# Nanobody Design Against a DUF424 Family Protein: Edits and Their Contacts

The target is a DUF424 family protein from the DPANN group (possibly one domain of it).

Target sequence: MIVKVHSTPNGKLFAICDSDILGRVFEEKGRQLDLSSRFYQGEEMPEHELGKLLKDCYVINAVGKKSVAFLVRLKLIDDKNVMTIDNIPYAQCAISPL

Starting nanobody, numbered sequentially along the chain: QVQLQESGGGLVQPGGSLRLSCAASGRTSSNYWMGWFRQAPGKGREFVASIDWFGILRDYTDSVKGRFTISRDNAKNTMYLQMNNLKPEDTATYYCARTDNILISRPEEDYEHWGQGTQVTVSS

Co-folded model of the target and the binder:
Amino acid sequence: MIVKVHSTPNGKLFAICDSDILGRVFEEKGRQLDLSSRFYQGEEMPEHELGKLLKDCYVINAVGKKSVAFLVRLKLIDDKNVMTIDNIPYAQCAISPL
Amino acid sequence: QVQLQESGGGLVQPGGSLRLSCAASGRTSSNYWMGWFRQAPGKGREFVASIDWFGILRDYTDSVKGRFTISRDNAKNTMYLQMNNLKPEDTATYYCARTDNILISRPEEDYEHWGQGTQVTVSS
């Protein structure tokens, strides 16, 4: 999984993407998912290392089958909050959603 | 309290372009979705476009797809709507809105915070 960590005053934001879809743009029914952004241009990271870093997360944005499945398995994302664009799953998680 | 202020509206000819801005103040680092809605005289307020906090998920109503582009600059706490190839049917008061919902949403009732609106008029 490709992981980029963004530091903010409120905490760390994790941009997580499957490596095989990085740099692509997907569109469906007026919705656009743009993975060509520098926001996702991070480094390959194994799941066990990522799992340790996620203990200190503020917001997570995950795109792709592997990345979303990992977060669901960790119970950081409820599977009913997973959406798709052009069969690409995506999900977001926040510690303080309000 | 979140406060939203639109700007950039005006009068343009058909085929013209405008760029709307929505400046946000208050707590902004946890904004999940912002959007644009519009209301023509005598009509309900309709969804135009929305963008997530990361600027990577964008949703457009069918009538503006390919002509309008939503974007945001979180360093300036500002959202934009670039409107190209404007048509008379785009004439409306445009409102920016924000929801803290983590899911994509089009219904206006899902948005908790609203600006006061800016007028866009497309006429010969």
């Amino acid at each position: 999984m490709i992981v980029k960590v963004h530091s903010t005053p409120n905490g760390k934001l994790f941009a997580i993407c499957d490596s095989d879809i990085l740099g692509r743009v997907f569109e469906e029914k007026g919705r656009q998912l743009d993975l060509s952004s520098r926001f996702y241009q991070g480094e390959e990271m194994p799941e066990h290392e990522l799992g340790k870093l996620l203990k200190d997360c503020y917001v997570i944005n995950a795109v792709g089958k592997k990345s979303v499945a990992f977060l669901v398995r960790l119970k950081l994302i409820d599977d009913k909050n997973v959406m798709t664009i052009d069969n690409i799953p995506y999900a977001q998680c926040a510690i303080s959603p309000l | 309290q979140v406060q939203l202020q639109e700007s950039g509206g005006g009068l343009v000819q058909p085929g013209g372009s405008l760029r709307l801005s929505c400046a946000a103040s208050g707590r902004t680092s946890s904004n999940y979705w912002m959007g644009w809605f519009r209301q023509a005289p005598g009509k309900g307020r309709e969804f135009v476009a929305s963008i997530d906090w990361f600027g990577i998920l964008r949703d457009y109503t069918d009538s503006v797809k390919g002509r309008f582009t939503i974007s945001r600059d979180n360093a300036k706490n500002t959202m934009y709507l670039q409107m190209n190839n404007l048509k008379p049917e785009d004439t409306a008061t445009y409102y920016c809105a924000r929801t803290d919902n983590i899911l994509i949403s089009r219904p206006e009732e899902d948005y908790e915070h609203w600006g006061q609106g800016t007028q866009v008029t497309v006429s010969s």

Every effect described here was computed, not measured: it rests on how a structure prediction model scored the interface, and the structures are predictions too.

## Round 1: R to Y at position 58

Changing R58 to Y in CDR2 gave a design less likely to bind, by the model, so the starting design remained the current lead. R58 had paired backbone to backbone with the target's Q32, hydrogen-bonded to Q32 and formed a salt bridge with the target's D34. The model did not place Y58 confidently. Tyrosine has no positive charge to offer D34, which may explain the loss.

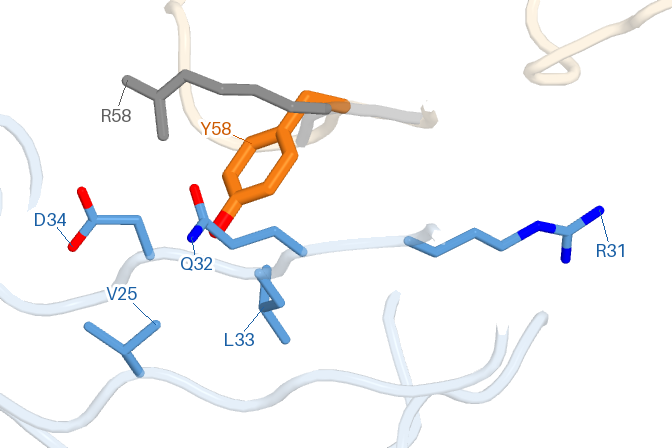
R to Y at position 58, with the variant laid onto the earlier design's pose: old side chain gray, new one orange, and target residues V25, R31, Q32, L33 and D34 blue. Only one of the repeated predictions is pictured each time, with dashes for its possible hydrogen bonds; the discussion ignores those that don't recur across predictions.

## Round 2: D to A at position 59

With D59 in CDR2 changed to A, computed binding went down, and the current lead stayed. D59 had rested against the target's R31, and A59 had no reliable modelled position. Alanine is small and uncharged, so the likely cost was a negative charge beside a positive one.

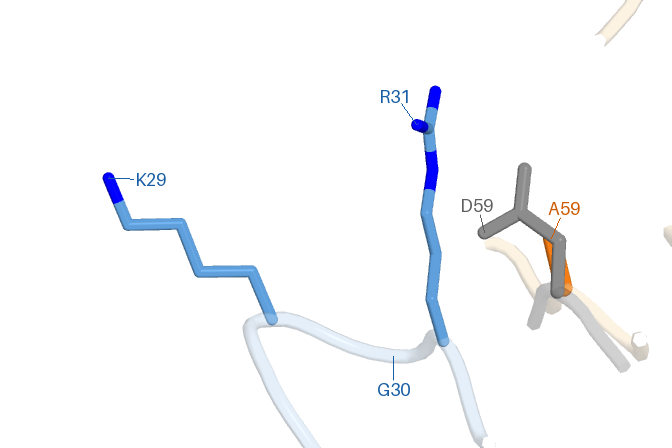
D to A at position 59, with target residues K29, G30 and R31.

## Round 3: Y to F at position 32

This CDR1 edit was expected to make a stronger binder, and it became the current lead. Y32 had touched the target's A94; F32 instead sat against the target's V59. The two side chains differ only by a hydroxyl group, and losing that polar group probably suited the nonpolar surroundings.

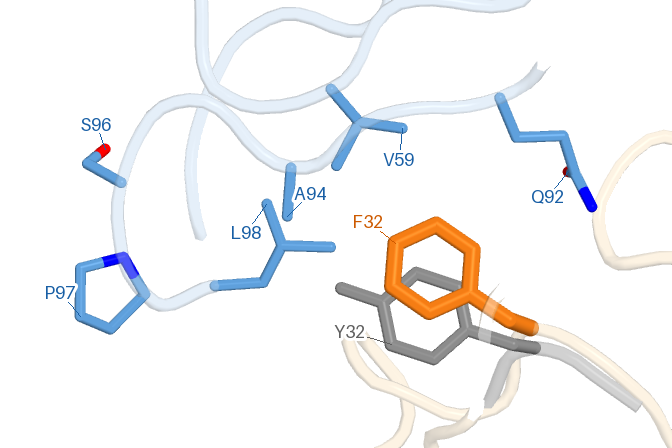
Y to F at position 32, with target residues V59, Q92, A94, S96, P97 and L98.

## Round 4: I to P at position 56

Proline at this CDR2 position made the design less likely to bind, by the model, and it was not carried forward. I56 had lain against the target's L33, D34, Y40 and Y90 and paired backbone to backbone with D34. P56 could not be placed with confidence. Proline lacks the backbone N–H of other residues, so it may have disturbed that pairing.

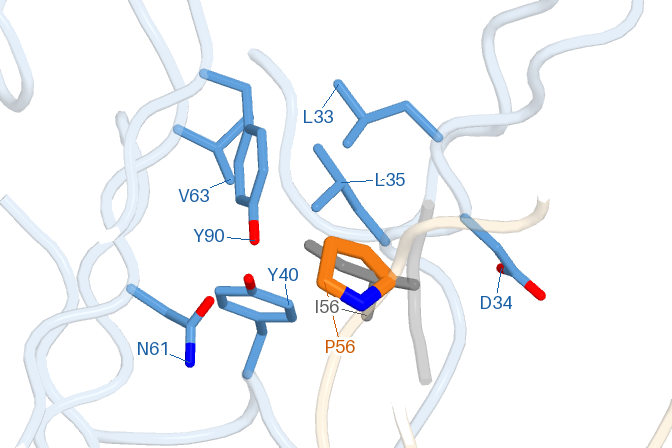
I to P at position 56, with target residues L33, D34, L35, Y40, N61, V63 and Y90.

## Round 5: R to Q at position 27 and S to I at position 30

Computed binding went up with these two CDR1 edits together, and the pair joined the current lead. R27 had only grazed the target's N10 and L98, and Q27 made no lasting contact. S30 had only brushed L98, whereas I30 settled against the target's Y58 and V59. The new greasy contact is a plausible source of the gain, but the edits were never separated.

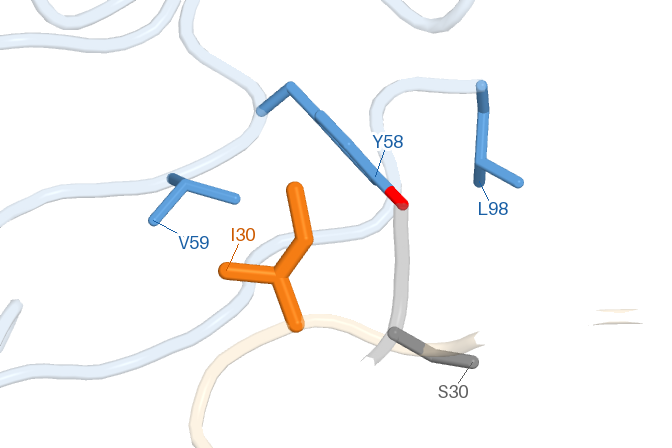
S to I at position 30, with target residues Y58, V59 and L98.

## Round 6: R to W at position 58 and L to Y at position 103

This pair was expected to be a much weaker binder, and the current lead held. R58 in CDR2 had its backbone pairing with the target's Q32 and its salt bridge with D34; L103 in CDR3 had lain against the target's N81 and M83. Neither new side chain was confidently placed. Lost charge at 58 may have contributed, but this round alone cannot divide the blame.

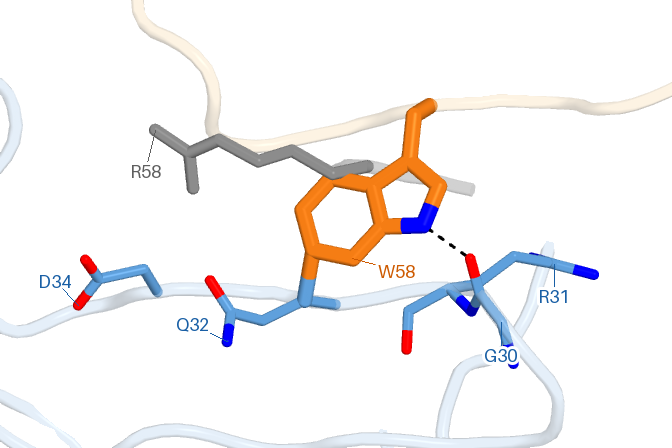
R to W at position 58, with target residues G30, R31, Q32 and D34.

## Round 7: D to E at position 59

Glutamate made the design less likely to bind, by the model, so D59 stayed in the current lead. E59 kept the contact with the target's R31 and even showed a salt bridge to it. The whole pose shifted, however. I56 gained contact with the target's D34 and K65 with G30, while D52 lost its hydrogen bond to Y90, L57 its contact with I85, and L103 its contact with N81. Glutamate's extra length may have forced the shift.

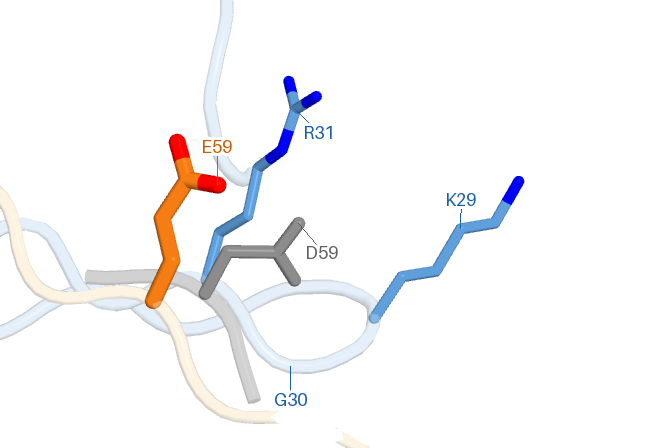
D to E at position 59, with target residues K29, G30 and R31.

## Round 8: F to L at position 32 and R to V at position 58

Computed binding went down sharply for this pair, which was dropped. F32 in CDR1 had made only slight contact with the target's Q92 in this pose, while R58 held its backbone pairing with Q32 and its salt bridge with D34. Neither L32 nor V58 had a dependable position. Valine cannot replace arginine's charge, though the separate effects remain unknown.

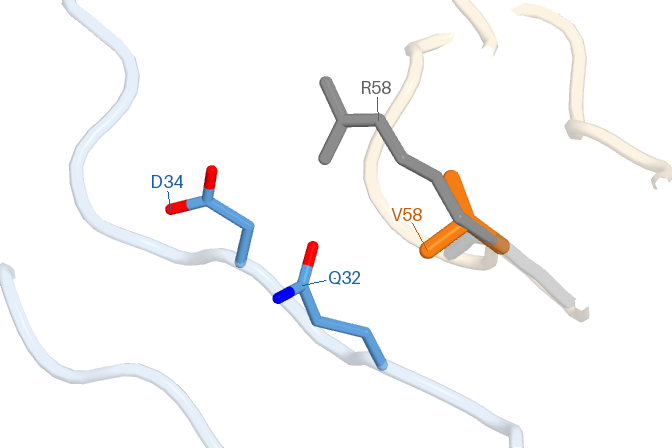
R to V at position 58, with the variant laid onto the earlier design's pose and target residues Q32 and D34.

## Round 9: F to S at position 54

Serine here was expected to give a far weaker binder, and the current lead was unchanged. F54, in CDR2, had been surrounded by the target's L13, F39, V59, N61 and Q92. S54 was not modelled confidently. A small polar side chain probably could not fill the space of a large aromatic one in this mostly nonpolar patch.

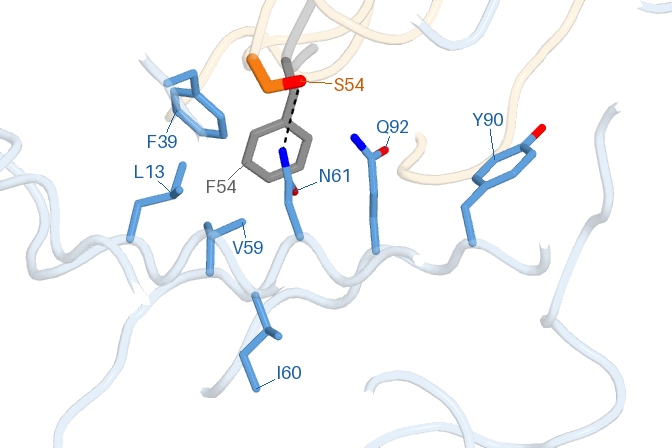
F to S at position 54, with target residues L13, F39, V59, I60, N61, Y90 and Q92.

## Round 10: R to W at position 58

Tested alone, tryptophan at 58 still made binding far less likely, by the model, and the current lead kept its arginine. The contacts at stake were again the backbone pairing with the target's Q32 and the salt bridge with D34, and W58 had no trustworthy placement. This edit was therefore enough for a large predicted loss without any change at 103. Tryptophan's bulk brings no positive charge, a likely part of the problem.

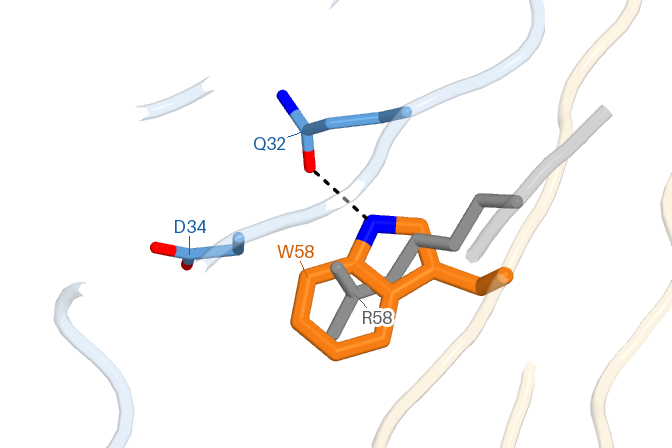
R to W at position 58, with target residues Q32 and D34.

## Round 11: D to S at position 52

Computed binding fell a long way with serine at this CDR2 position, so D52 was retained. It had hydrogen-bonded to the target's Y90; S52 gave no confident contact. Serine can also hydrogen-bond, but it is shorter and uncharged, which may have made it a poor substitute.

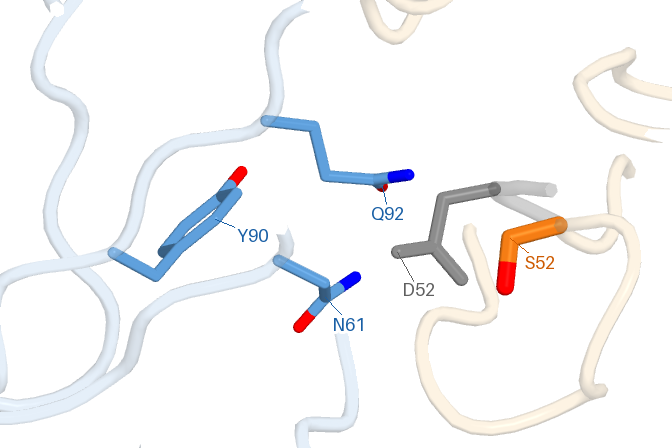
D to S at position 52, with target residues N61, Y90 and Q92.

## Round 12: R to N at position 58

Asparagine was expected to make a much weaker binder, and the current lead stood. R58's backbone pairing with the target's Q32 and salt bridge with D34 were the contacts at risk, and N58 could not be positioned reliably. Asparagine is polar but neutral, which suggests that polarity alone does not replace arginine here.

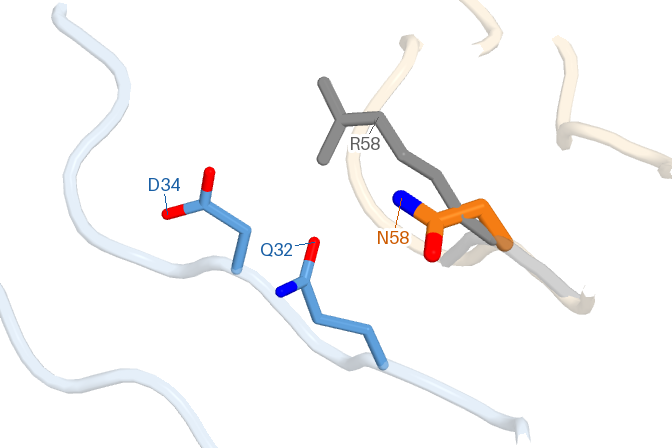
R to N at position 58, with the variant laid onto the earlier design's pose and target residues Q32 and D34.

## Round 13: R to S at position 58

Serine, too, left the design far less likely to bind, by the model, and it was set aside. The same arginine contacts with the target's Q32 and D34 were in play, and S58 had no confident pose of its own. Small and neutral, serine probably left D34 without a charged partner.

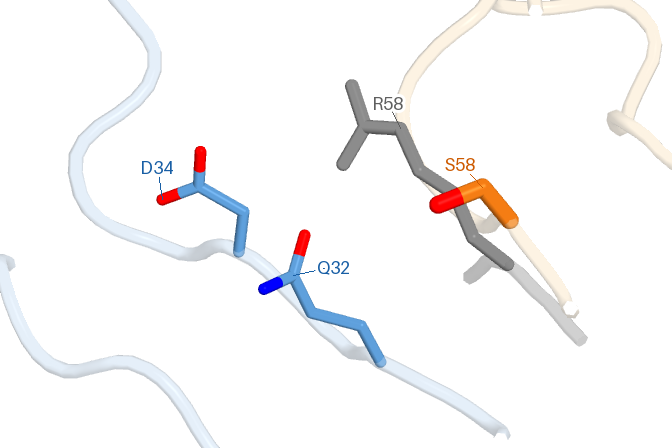
R to S at position 58, with target residues Q32 and D34.

## Round 14: W to Y at position 33

Computed binding rose by a large margin with this CDR1 edit, which became the current lead. W33 had made only marginal contact with the target's M83 and Q92, whereas Y33 hydrogen-bonded to Q92. That new polar contact may account for much of the gain. It came even though R58 lost its salt bridge with the target's D34, so that bridge was not essential in the new setting.

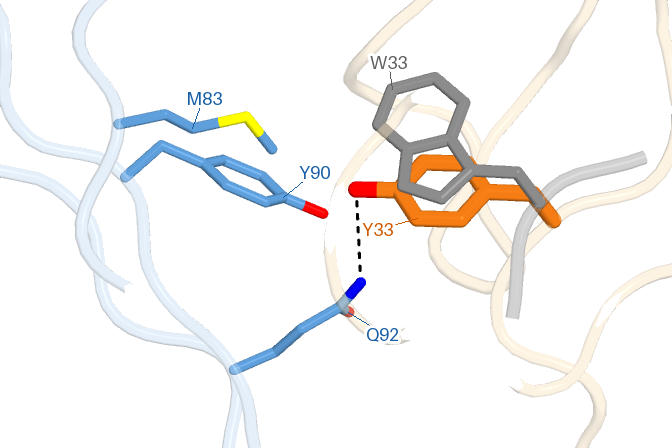
W to Y at position 33, with target residues M83, Y90 and Q92.

## Round 15: I to F at position 102

Phenylalanine at this CDR3 position was expected to give a weaker binder, so I102 stayed. I102 had touched the target's N81, and its backbone had hydrogen-bonded to Q92. F102 moved onto the target's C93 and A94 instead. Elsewhere, I30 lost its backbone hydrogen bond to Y58, and F32 its contact with C93. The larger aromatic ring may have crowded its neighbors.

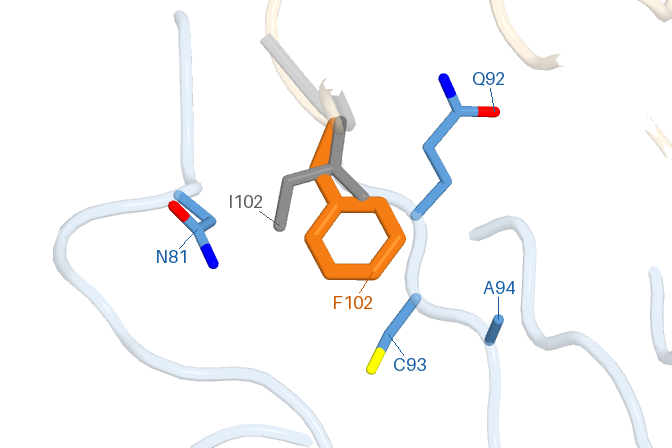
I to F at position 102, with target residues N81, Q92, C93 and A94.

## Round 16: L to P at position 103

Proline here made binding far less likely, by the model, and the current lead kept L103. In CDR3, contact passed from the target's N81 to M83. F54 gained contact with Q92, but F32 lost Q92 and C93, and I102 lost N81. Proline's rigid ring may have reshaped the loop, though the contacts alone do not fully explain so large a drop.

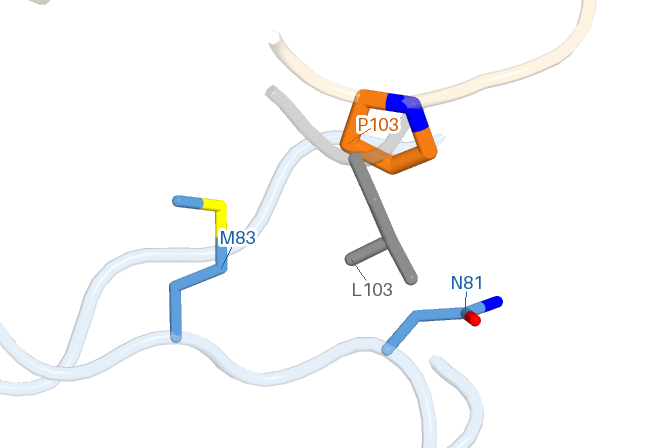
L to P at position 103, with target residues N81 and M83.

## Round 17: F to V at position 54

With valine at 54, computed binding dropped heavily, and the current lead was unchanged. F54 had lain against the target's F39, V59 and N61; V54 kept F39 and N61 but lost V59. I30 also lost its backbone hydrogen bond to Y58. Valine is nonpolar but smaller and not aromatic, so it probably filled the patch less well.

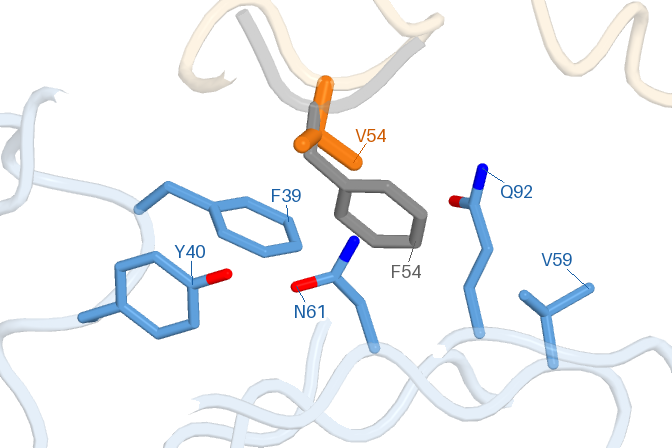
F to V at position 54, with target residues F39, Y40, V59, N61 and Q92.

## The overall best

The best design was the lead from the W to Y edit at position 33. It carries Q27, I30, F32 and Y33, and is predicted to bind far better than the start.

Final sequence: QVQLQESGGGLVQPGGSLRLSCAASGQTSINFYMGWFRQAPGKGREFVASIDWFGILRDYTDSVKGRFTISRDNAKNTMYLQMNNLKPEDTATYYCARTDNILISRPEEDYEHWGQGTQVTVSS

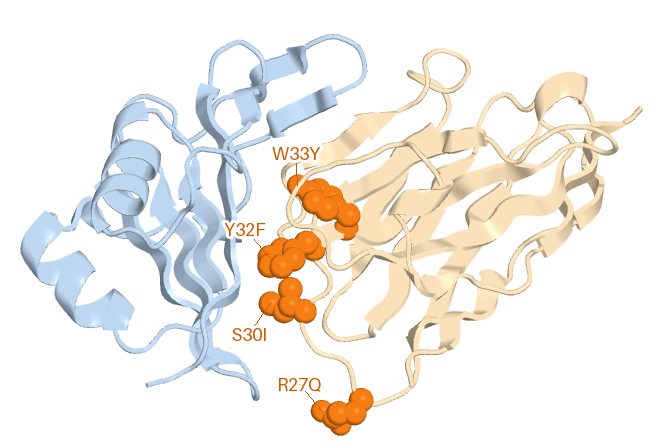
The whole final complex, target pale blue and binder pale orange, with the side chains that differ from the start as orange spheres.

## What this target wants from a binder

The predictions favor a CDR2 that lies along the target's strands. Position 54 wants a large aromatic side chain against the target's F39, V59 and N61; both serine and the smaller valine cost a great deal. Position 56 favors isoleucine over proline, position 52 favors aspartate over serine, and position 59 favors aspartate near the target's R31. Glutamate's weaker result at 59 shows that charge alone is not enough.

Position 58 favors arginine. Tyrosine, tryptophan, asparagine and serine all lowered computed binding when tried alone, and valine did so alongside another edit. Why is less certain, because the best design keeps the backbone pairing with Q32 but not the salt bridge with D34.

In CDR1, the model favors phenylalanine at 32 and tyrosine at 33, where a hydrogen bond reaches the target's Q92. Isoleucine at 30 looks useful beside L13, Y58 and V59, though it was tested only together with the edit at 27. In CDR3, isoleucine at 102 and leucine at 103 are the safer choices: phenylalanine at 102 and proline at 103 both did worse.

Overall, the predictions advise against shrinking the aromatic at 54, replacing the arginine at 58, or placing proline at 56 or 103.